An arginine sits on a loop between two strands of the target, offering a positive charge, a long side chain and backbone hydrogen bonds. The target is LptC, the periplasmic protein of the lipopolysaccharide export ABC transporter, from Nitrosomonadaceae, and the sequence may cover just one domain.

Target sequence: MLTFFMDKTGIQSPSSEKNSKNSNSDKNFDYVIENFSTISVNHSSKAHYLISAEKMLRYTGDDATYLDQASLIDTTPGKSLMRVRADQAKLSGNNNDVLLNGNVVVLRPDENGNEMTMTTSFLHILPNDEIARTDKPVTITEKNTTINTTGIEIDDRNRITTLLSRVKVIHEKIR

Starting binder, a 65-residue minibinder: MERYEADLDPDEDEDGEGNATMTVKSEGDGYQVSIESDNPDLEYDAETLAEVLEAAASVLNRMFN

In silico complex, binder last:
């Protein structure tokens, strides 16, 4: 859960001091941060995340945070690393919605150190519901197995994963 | 090396959307897998379906559940 993300990080790192307000568009920037990084700690789940992006943008009158080339790494003590990246991320102002768009990749190591990978064009994470889902094509790969589906819903709270339609599986069994 | 392949919605071009769903739920030390389909015309033998379902459910359970 990312409820305290913005409160724990404060405002921004001034290492790339560029406080520009763009008044030439329909949306006015409050500011842009380049090479953004923050650490998020969720008090309810004790989850620890390192969130980074090449750019972080805030617009006047918009409570959402926009990230370019976003990366999220689950650094929770005692858990295997899970890494997520996307071309763009939008974090809602109330932290109830995380929208990942463009070349979305989720990586998790298996017990042998090989990575299991999920790719899609869009992923909607609902932290309060502990759900991640998309209605777009998804490919999941492991060394010997490839899974394709259109749509997936991952319910972490109930430990249920559902492949929604057009499921195809290829598996190589090694003897 | 043996290769198994199954497409649970093979005729999706015939007016129907693919509607087979696959669900994996983690329970205790293992997991349950189920498939629901309105078009159960699967042309794979039992060994192929068993290998495919076991492999997919194992990956999904280890990655997400």
């Amino acid at each position: 859960m990312l409820t305290f993300f913005m409160d724990k990080t404060g405002i921004q790192s001034p290492s790339s001091e560029k406080n520009s307000k763009n008044s030439n568009s329909d949306k006015n920037f409050d500011y842009v941060i380049e090479n953004f990084s923050t650490i998020s700690v969720n008090h309810s789940s004790k989850a620890h995340y390192l969130i980074s992006a090449e750019k972080m943008l805030r617009y006047t009158g918009d409570d959402a945070t926009y990230l370019d080339q976003a990366s999220l790494i689950d650094t929770t003590p005692g858990k295997s690393l899970m890494r997520v990246r996307a071309d763009q991320a939008k974090l809602s102002g109330n932290n109830n919605d995380v929208l990942l768009n463009g070349n979305v990749v989720v990586l998790r190591p298996d017990e042998n150190g090989n990575e299991m990978t999920m790719t899609t064009s869009f992923l909607h994470i609902l932290p309060n519901d502990e759900i991640a889902r998309t209605d777009k094509p998804v490919t999941i790969t492991e060394k010997n197995t490839t899974i394709n589906t259109t749509g997936i819903e991952i319910d972490d709270r109930n430990r249920i994963t559902t492949l929604l339609s057009r499921v195809k599986v290829i598996h190589e069994k090694i003897r | 090396m043996e290769r198994y392949e199954a497409d649970l919605d093979p005729d999706e071009d015939e007016d129907g959307e693919g509607n087979a769903t696959m669900t994996v739920k983690s329970e205790g030390d293992g997991y349950q897998v189920s498939i629901e389909s309105d078009n159960p015309d699967l042309e794979y033998d039992a060994e192929t379906l068993a290998e495919v379902l076991e492999a997919a459910a194992s990956v999904l359970n280890r990655m997400f559940n």

All structures and outcomes here are computed predictions, with no experiment behind them.

Below, residues numbered above 100 are the target's and the rest are the binder's. That arginine is Arg166. The binder's first strand and following loop run along Val167 to Lys173, its second strand pairs with Arg159 to Leu163, and its second helix lies against Met118, Ile140, Ile147 and their neighbors. Each variant is compared with the reference, the best design so far.

L8Y replaces a loop leucine that packs against Val167 and shares a backbone hydrogen bond with it. Predicted binding falls far below that of the reference. No reliable bound arrangement emerges; the larger ring may not fit where the backbones meet.

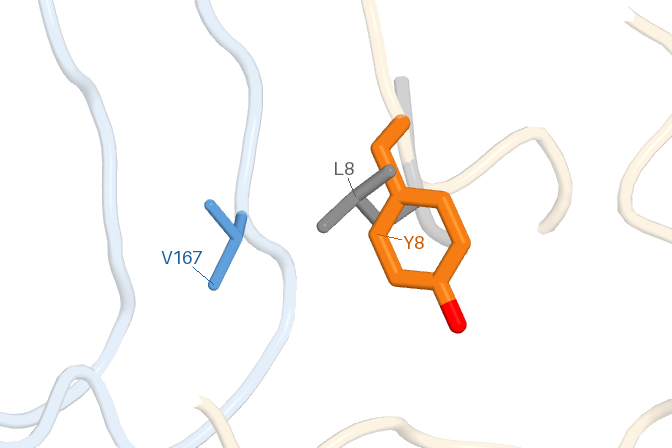
L8Y laid onto the earlier pose near Val167, with the old side chain gray, the new one orange and target residues blue. Here and below, any dashes link polar atoms that lie close in one sampled model; only those that persist from model to model count as bonds in the text.

Next come E2W, E5K and A56E. In the first strand, Glu2 pairs with the Lys173 backbone, while Glu5 touches Ile170 and forms a salt bridge with Lys168; helical Ala56 rests on Ile147 and Val169. The computed effect is strongly unfavorable. The pose is again uncertain. Lysine facing lysine, or a carboxylate among hydrophobic groups, could each be responsible.

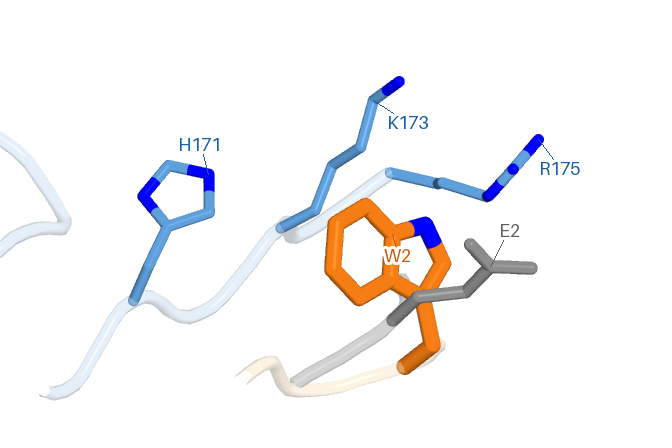
E2W beside the target's His171, Lys173 and Arg175.

D9N, E51S and L60Y alter an aspartate hydrogen-bonded to the Arg166 backbone, a glutamate paired with Lys173, and a helical leucine lying on Ile147, Thr161 and Leu163. Modelled binding deteriorates sharply. Asn9 loses the hydrogen bond, Ser51 has no steady partner, and Tyr60 leaves the leucine's patch for Arg159. Lost hydrophobic packing is one plausible cause.

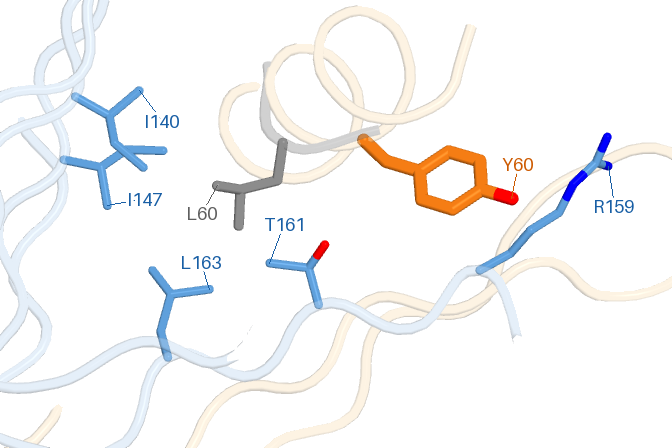
L60Y among the target's Ile140, Ile147, Arg159, Thr161 and Leu163.

E12A and E51V replace glutamates that form salt bridges with Arg166 and Lys173, respectively, and Q32T changes a third-strand residue with no steady target contact. Predicted affinity increases, and this variant becomes the reference. Ala12 still packs against Arg166, and Val51 grazes His171. Asp13 gains a backbone hydrogen bond to Arg166, and Arg62 a salt bridge to Asp110. The old bridges appear dispensable, perhaps because water competes well for exposed charges.

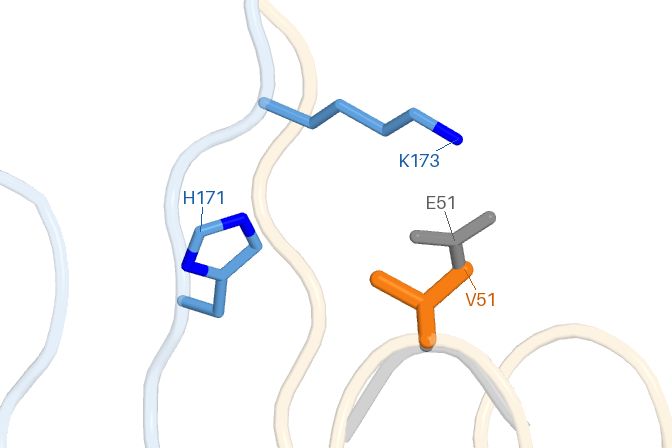
E51V near the target's His171 and Lys173.

D41P changes a first-helix residue that has no steady hold on the target. Computed binding resembles that of the reference, so the mutation is not kept. Pro41 also stays off the target, and a new contact between Phe64 and Ile152 brings no evident benefit.

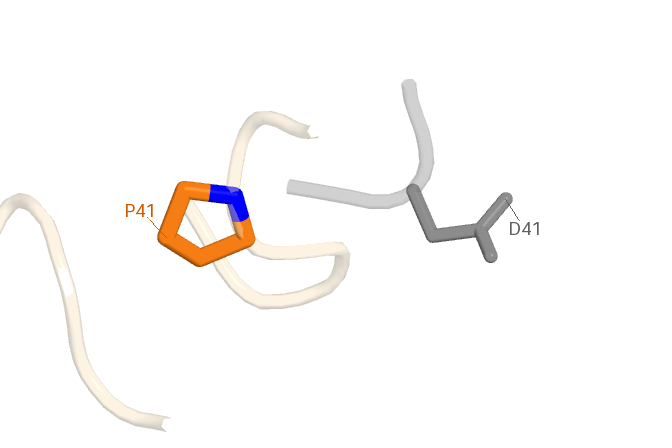
D41P, with the old binder laid onto the new pose and no target residue close enough to draw.

A20G, V52A and N61H involve a loop alanine skimming Leu163 to Val167, a helical valine on Val169, and a helical asparagine without a steady partner. The predicted effect is favorable, and all three enter the reference. Gly20 and Ala52 keep their predecessors' contacts, and His61 brushes Arg159. Asp7 now meets Lys168, Gly28 hydrogen-bonds to Arg159 and Phe64 reaches Ile152, while Glu5 loses its salt bridge. Smaller side chains may let the binder settle closer, though no mutation can be credited alone.

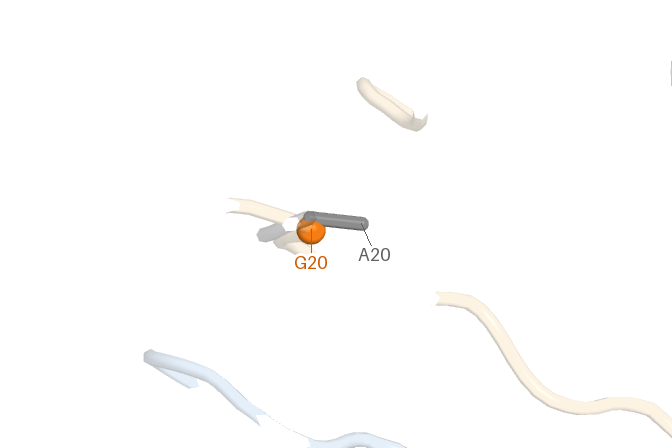
A20G, with no target residue close enough to draw.

D9S, T21I and R62H change the aspartate on Arg166, a second-strand threonine on Leu164, and a helical arginine that lies on Met116 and bridges to Asp110 and Glu142. Binding is predicted to deteriorate greatly. Ser9 and Ile21 make only glancing contact, and His62 hydrogen-bonds to Glu142 without either salt bridge. Shorter and mostly neutral, histidine probably serves this acidic pair poorly, and the lost Asp9 hydrogen bond may add to the cost.

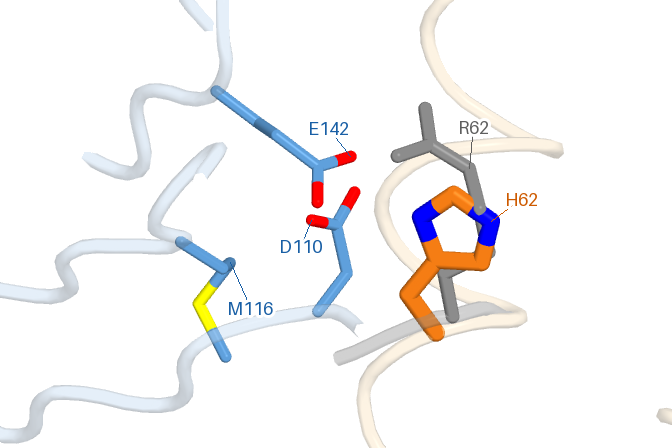
R62H beside the target's Asp110, Met116 and Glu142.

G30D adds a charge at a third-strand position with no steady target contact. Predicted affinity is maintained, and the reference stands. Asp30 finds no partner either, which may explain the tolerance.

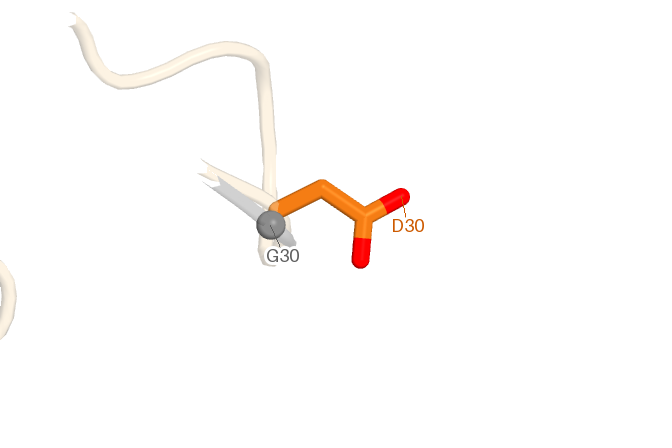
G30D, with no target residue near enough to show.

G16E, G28Q and V59N replace a loop glycine grazing Ser165 and Arg166, another bonded to Arg159, and a helical valine on Glu142, Thr145 and Ile147. Modelled binding is on a par with the reference, which is retained. Glu16 gains a backbone hydrogen bond to Arg166, Gln28 loses the one to Arg159, and Asn59 still touches Glu142 and Ile147. Gains and losses may cancel, and the partly polar surroundings may accommodate asparagine.

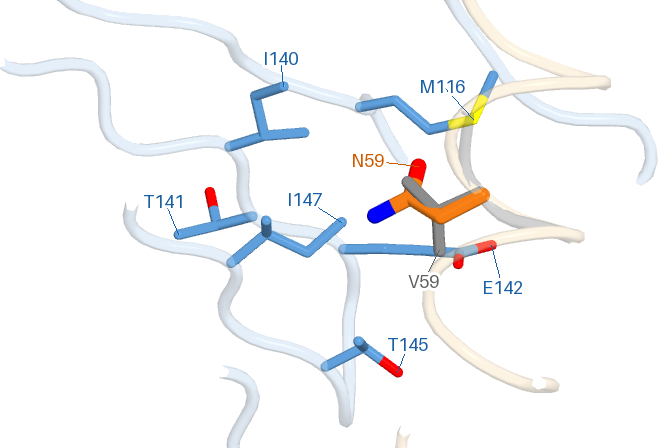
V59N among the target's Met116, Ile140, Glu142, Thr145 and Ile147.

I35V shortens a third-strand side chain that does not engage the target. The computed effect is neutral, and the mutation is dropped. Val35 remains off the interface; Glu14 gains a backbone hydrogen bond to Arg166 without apparent advantage.

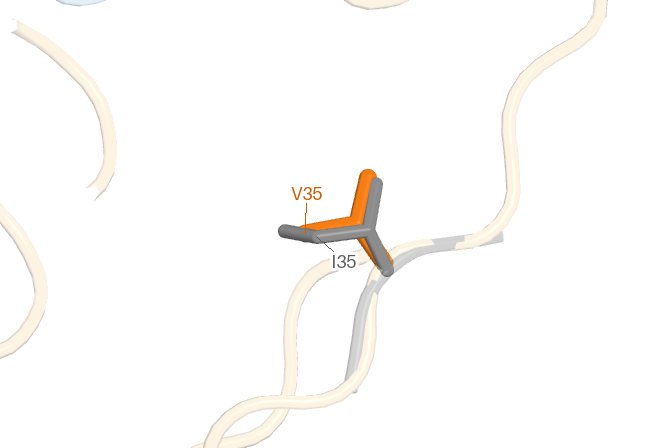
I35V, with no target residue within drawing range.

G18E, T23I and A55D alter a loop glycine skimming Ser165 and Arg166, a strand threonine skimming Ile160 to Thr162, and a helical alanine against His171. Predicted binding deteriorates markedly. Glu18 remains peripheral, Ile23 packs on Thr162, and Asp55 hydrogen-bonds to Thr145 and His171, while Asp13 loses its bond to Arg166. The new bonds may not repay the cost of stripping water from a carboxylate.

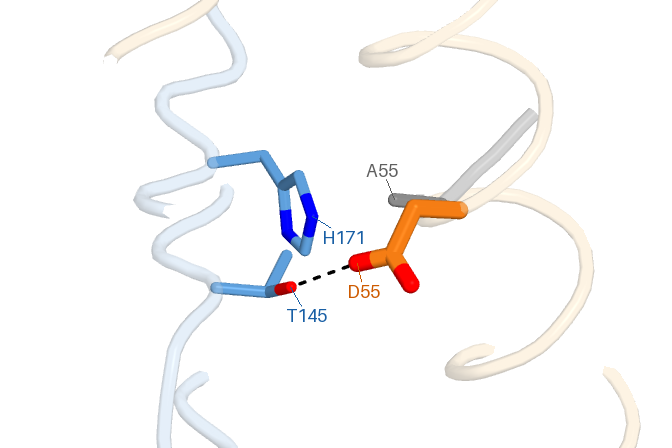
A55D beside the target's Thr145 and His171.

A46P changes a second-helix alanine with no steady target contact. Computed affinity increases, making this the new reference. Pro46 does not engage the target either, so contacts do not explain the gain. Proline early in a helix can stiffen the backbone, which might help here.

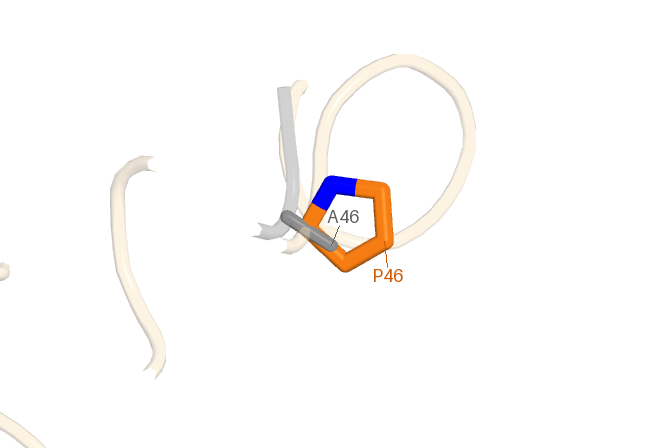
A46P, with no target residue close enough to draw.

E27D, V51L and R62I replace a strand glutamate grazing Arg159, the valine grazing His171, and the arginine bridging to Asp110 and Glu142. Predicted binding trails that of the reference. Asp27 and Leu51 have no steady partners. Ile62 packs against Arg108, Asp110, Met116 and Glu142 but cannot pair with a charge, and Met63 loses Val106, Thr117 and Met118. Packing alone seems a poor substitute for the arginine.

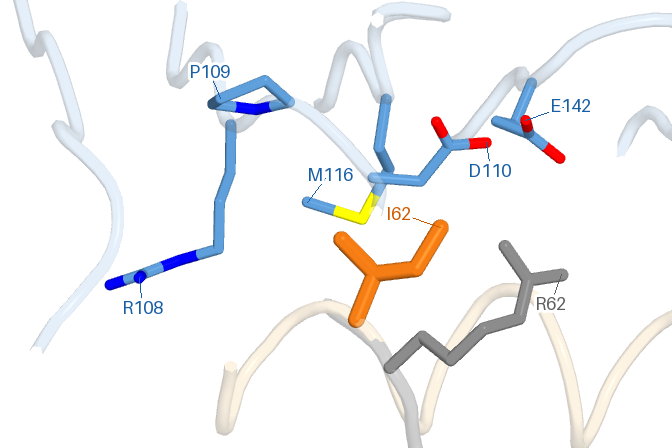
R62I among the target's Arg108, Asp110, Met116 and Glu142.

L60I, H61Y and F64Y all lie in the second helix. Leu60 touches Ile147 and Leu163, His61 brushes Arg159, and Phe64 nestles among Met118, Ile140, Ile152, Ile154 and Thr161. The modelled effect is unfavorable. Ile60 keeps the leucine's partners and adds Thr161, while Tyr61 loses contact. Tyr64 turns to Asp156 and Arg159, hydrogen-bonding to Thr161 and the Ile160 backbone. Its hydroxyl may draw the ring out of the hydrophobic pocket.

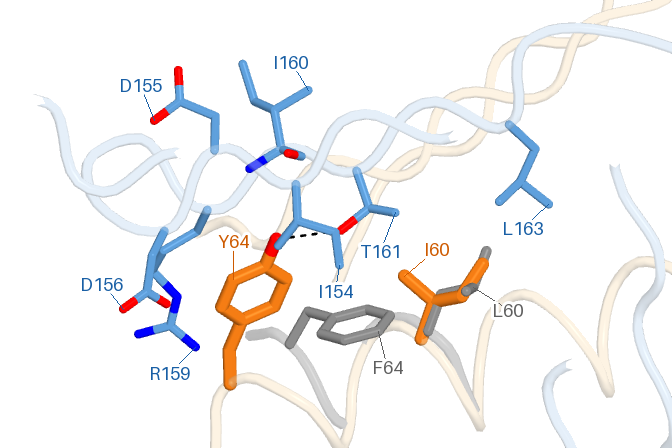
F64Y and L60I near the target's Ile154, Asp156, Arg159, Ile160, Thr161 and Leu163, with the old binder laid onto the new pose.

T21A, K25F and R62L change the threonine on Leu164, a strand lysine on Ile160, and the bridging arginine. Computed binding deteriorates. Ala21 makes only light contact and Phe25 stays on Ile160. Leu62 offers just a backbone hydrogen bond to Arg108, while Met63 loses its own bond there, along with Val106 and Thr117. The missing positive charge is again a likely contributor.

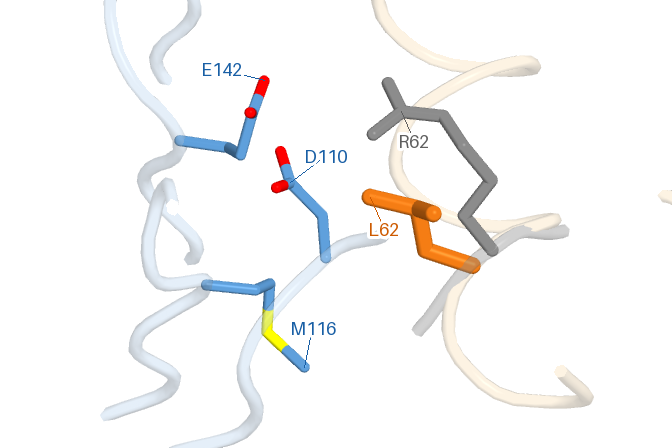
R62L beside the target's Asp110, Met116 and Glu142.

D13E, L60K and R62E alter the loop aspartate bonded to Arg166, the leucine on Ile147 and Leu163, and the same arginine. Predicted affinity decreases steeply. Glu13 preserves the backbone bond, but Lys60 merely grazes Thr161, Glu62 has only a backbone bond to Arg108, and Ala52 and Ala55 lose their packing. A charge facing the hydrophobic patch and an acid facing acids probably unseat the helix.

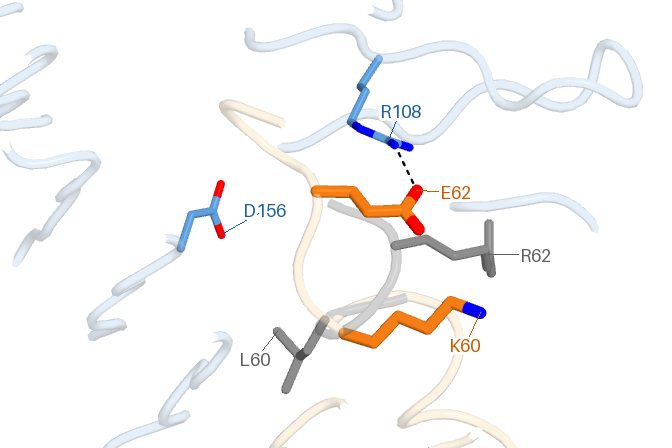
R62E and L60K with the target's Arg108 and Asp156, the old binder laid onto the new pose.

E2D, Y4W and E27N involve the glutamate paired with the Lys173 backbone, a first-strand tyrosine paired with His171 and lying on His171 and Lys173, and the glutamate grazing Arg159. Modelled binding resembles that of the reference, which stays. The old contacts persist, and Asp2 adds a salt bridge to Arg175. Backbone pairing here seems to tolerate similar side chains.

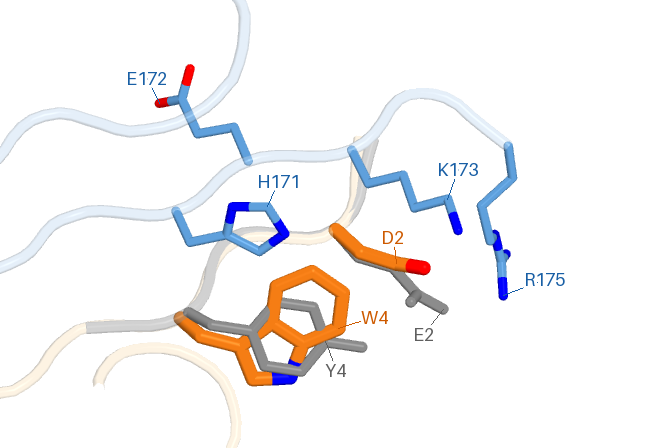
Y4W and E2D beside the target's His171, Glu172, Lys173 and Arg175.

The best design overall is the A46P variant, which also carries E12A, A20G, Q32T, E51V, V52A and N61H. It is predicted to bind far better than the start, with a confidently modelled interface.

Final binder: MERYEADLDPDADEDGEGNGTMTVKSEGDGYTVSIESDNPDLEYDPETLAVALEAAASVLHRMFN

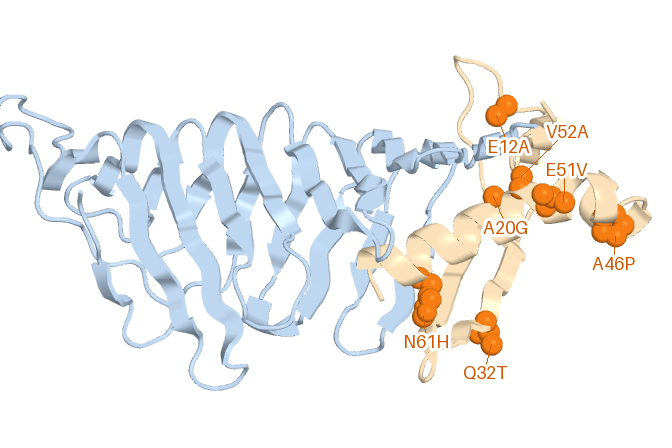
The final complex, with the target pale blue, the binder pale orange and side chains that differ from the start as orange spheres.

The predictions favor a binder that pairs backbones with both target strands, through positions 2, 4, 6 and 8 on one side and 22, 24 and 26 on the other, with leucine rather than tyrosine at 8. At Arg166 they favor Asp9 and loop backbone hydrogen bonds; the Glu12 salt bridge appears unnecessary. On the helix they favor small, uncharged residues at 52, 55 and 56, leucine at 60 against Ile147 and Leu163, and Met63 and Phe64 on the hydrophobic surface around Met118. Position 62 appears to need arginine's reach and charge for Asp110 and Glu142, and proline is preferred at 46, away from the interface.

The predictions disfavor charges at 55, 56 and 60, tyrosine at 60 or 64, and trading hydrophobic packing for extra hydrogen bonds. These warnings come from mutations made in combination, so the cost of each remains an inference.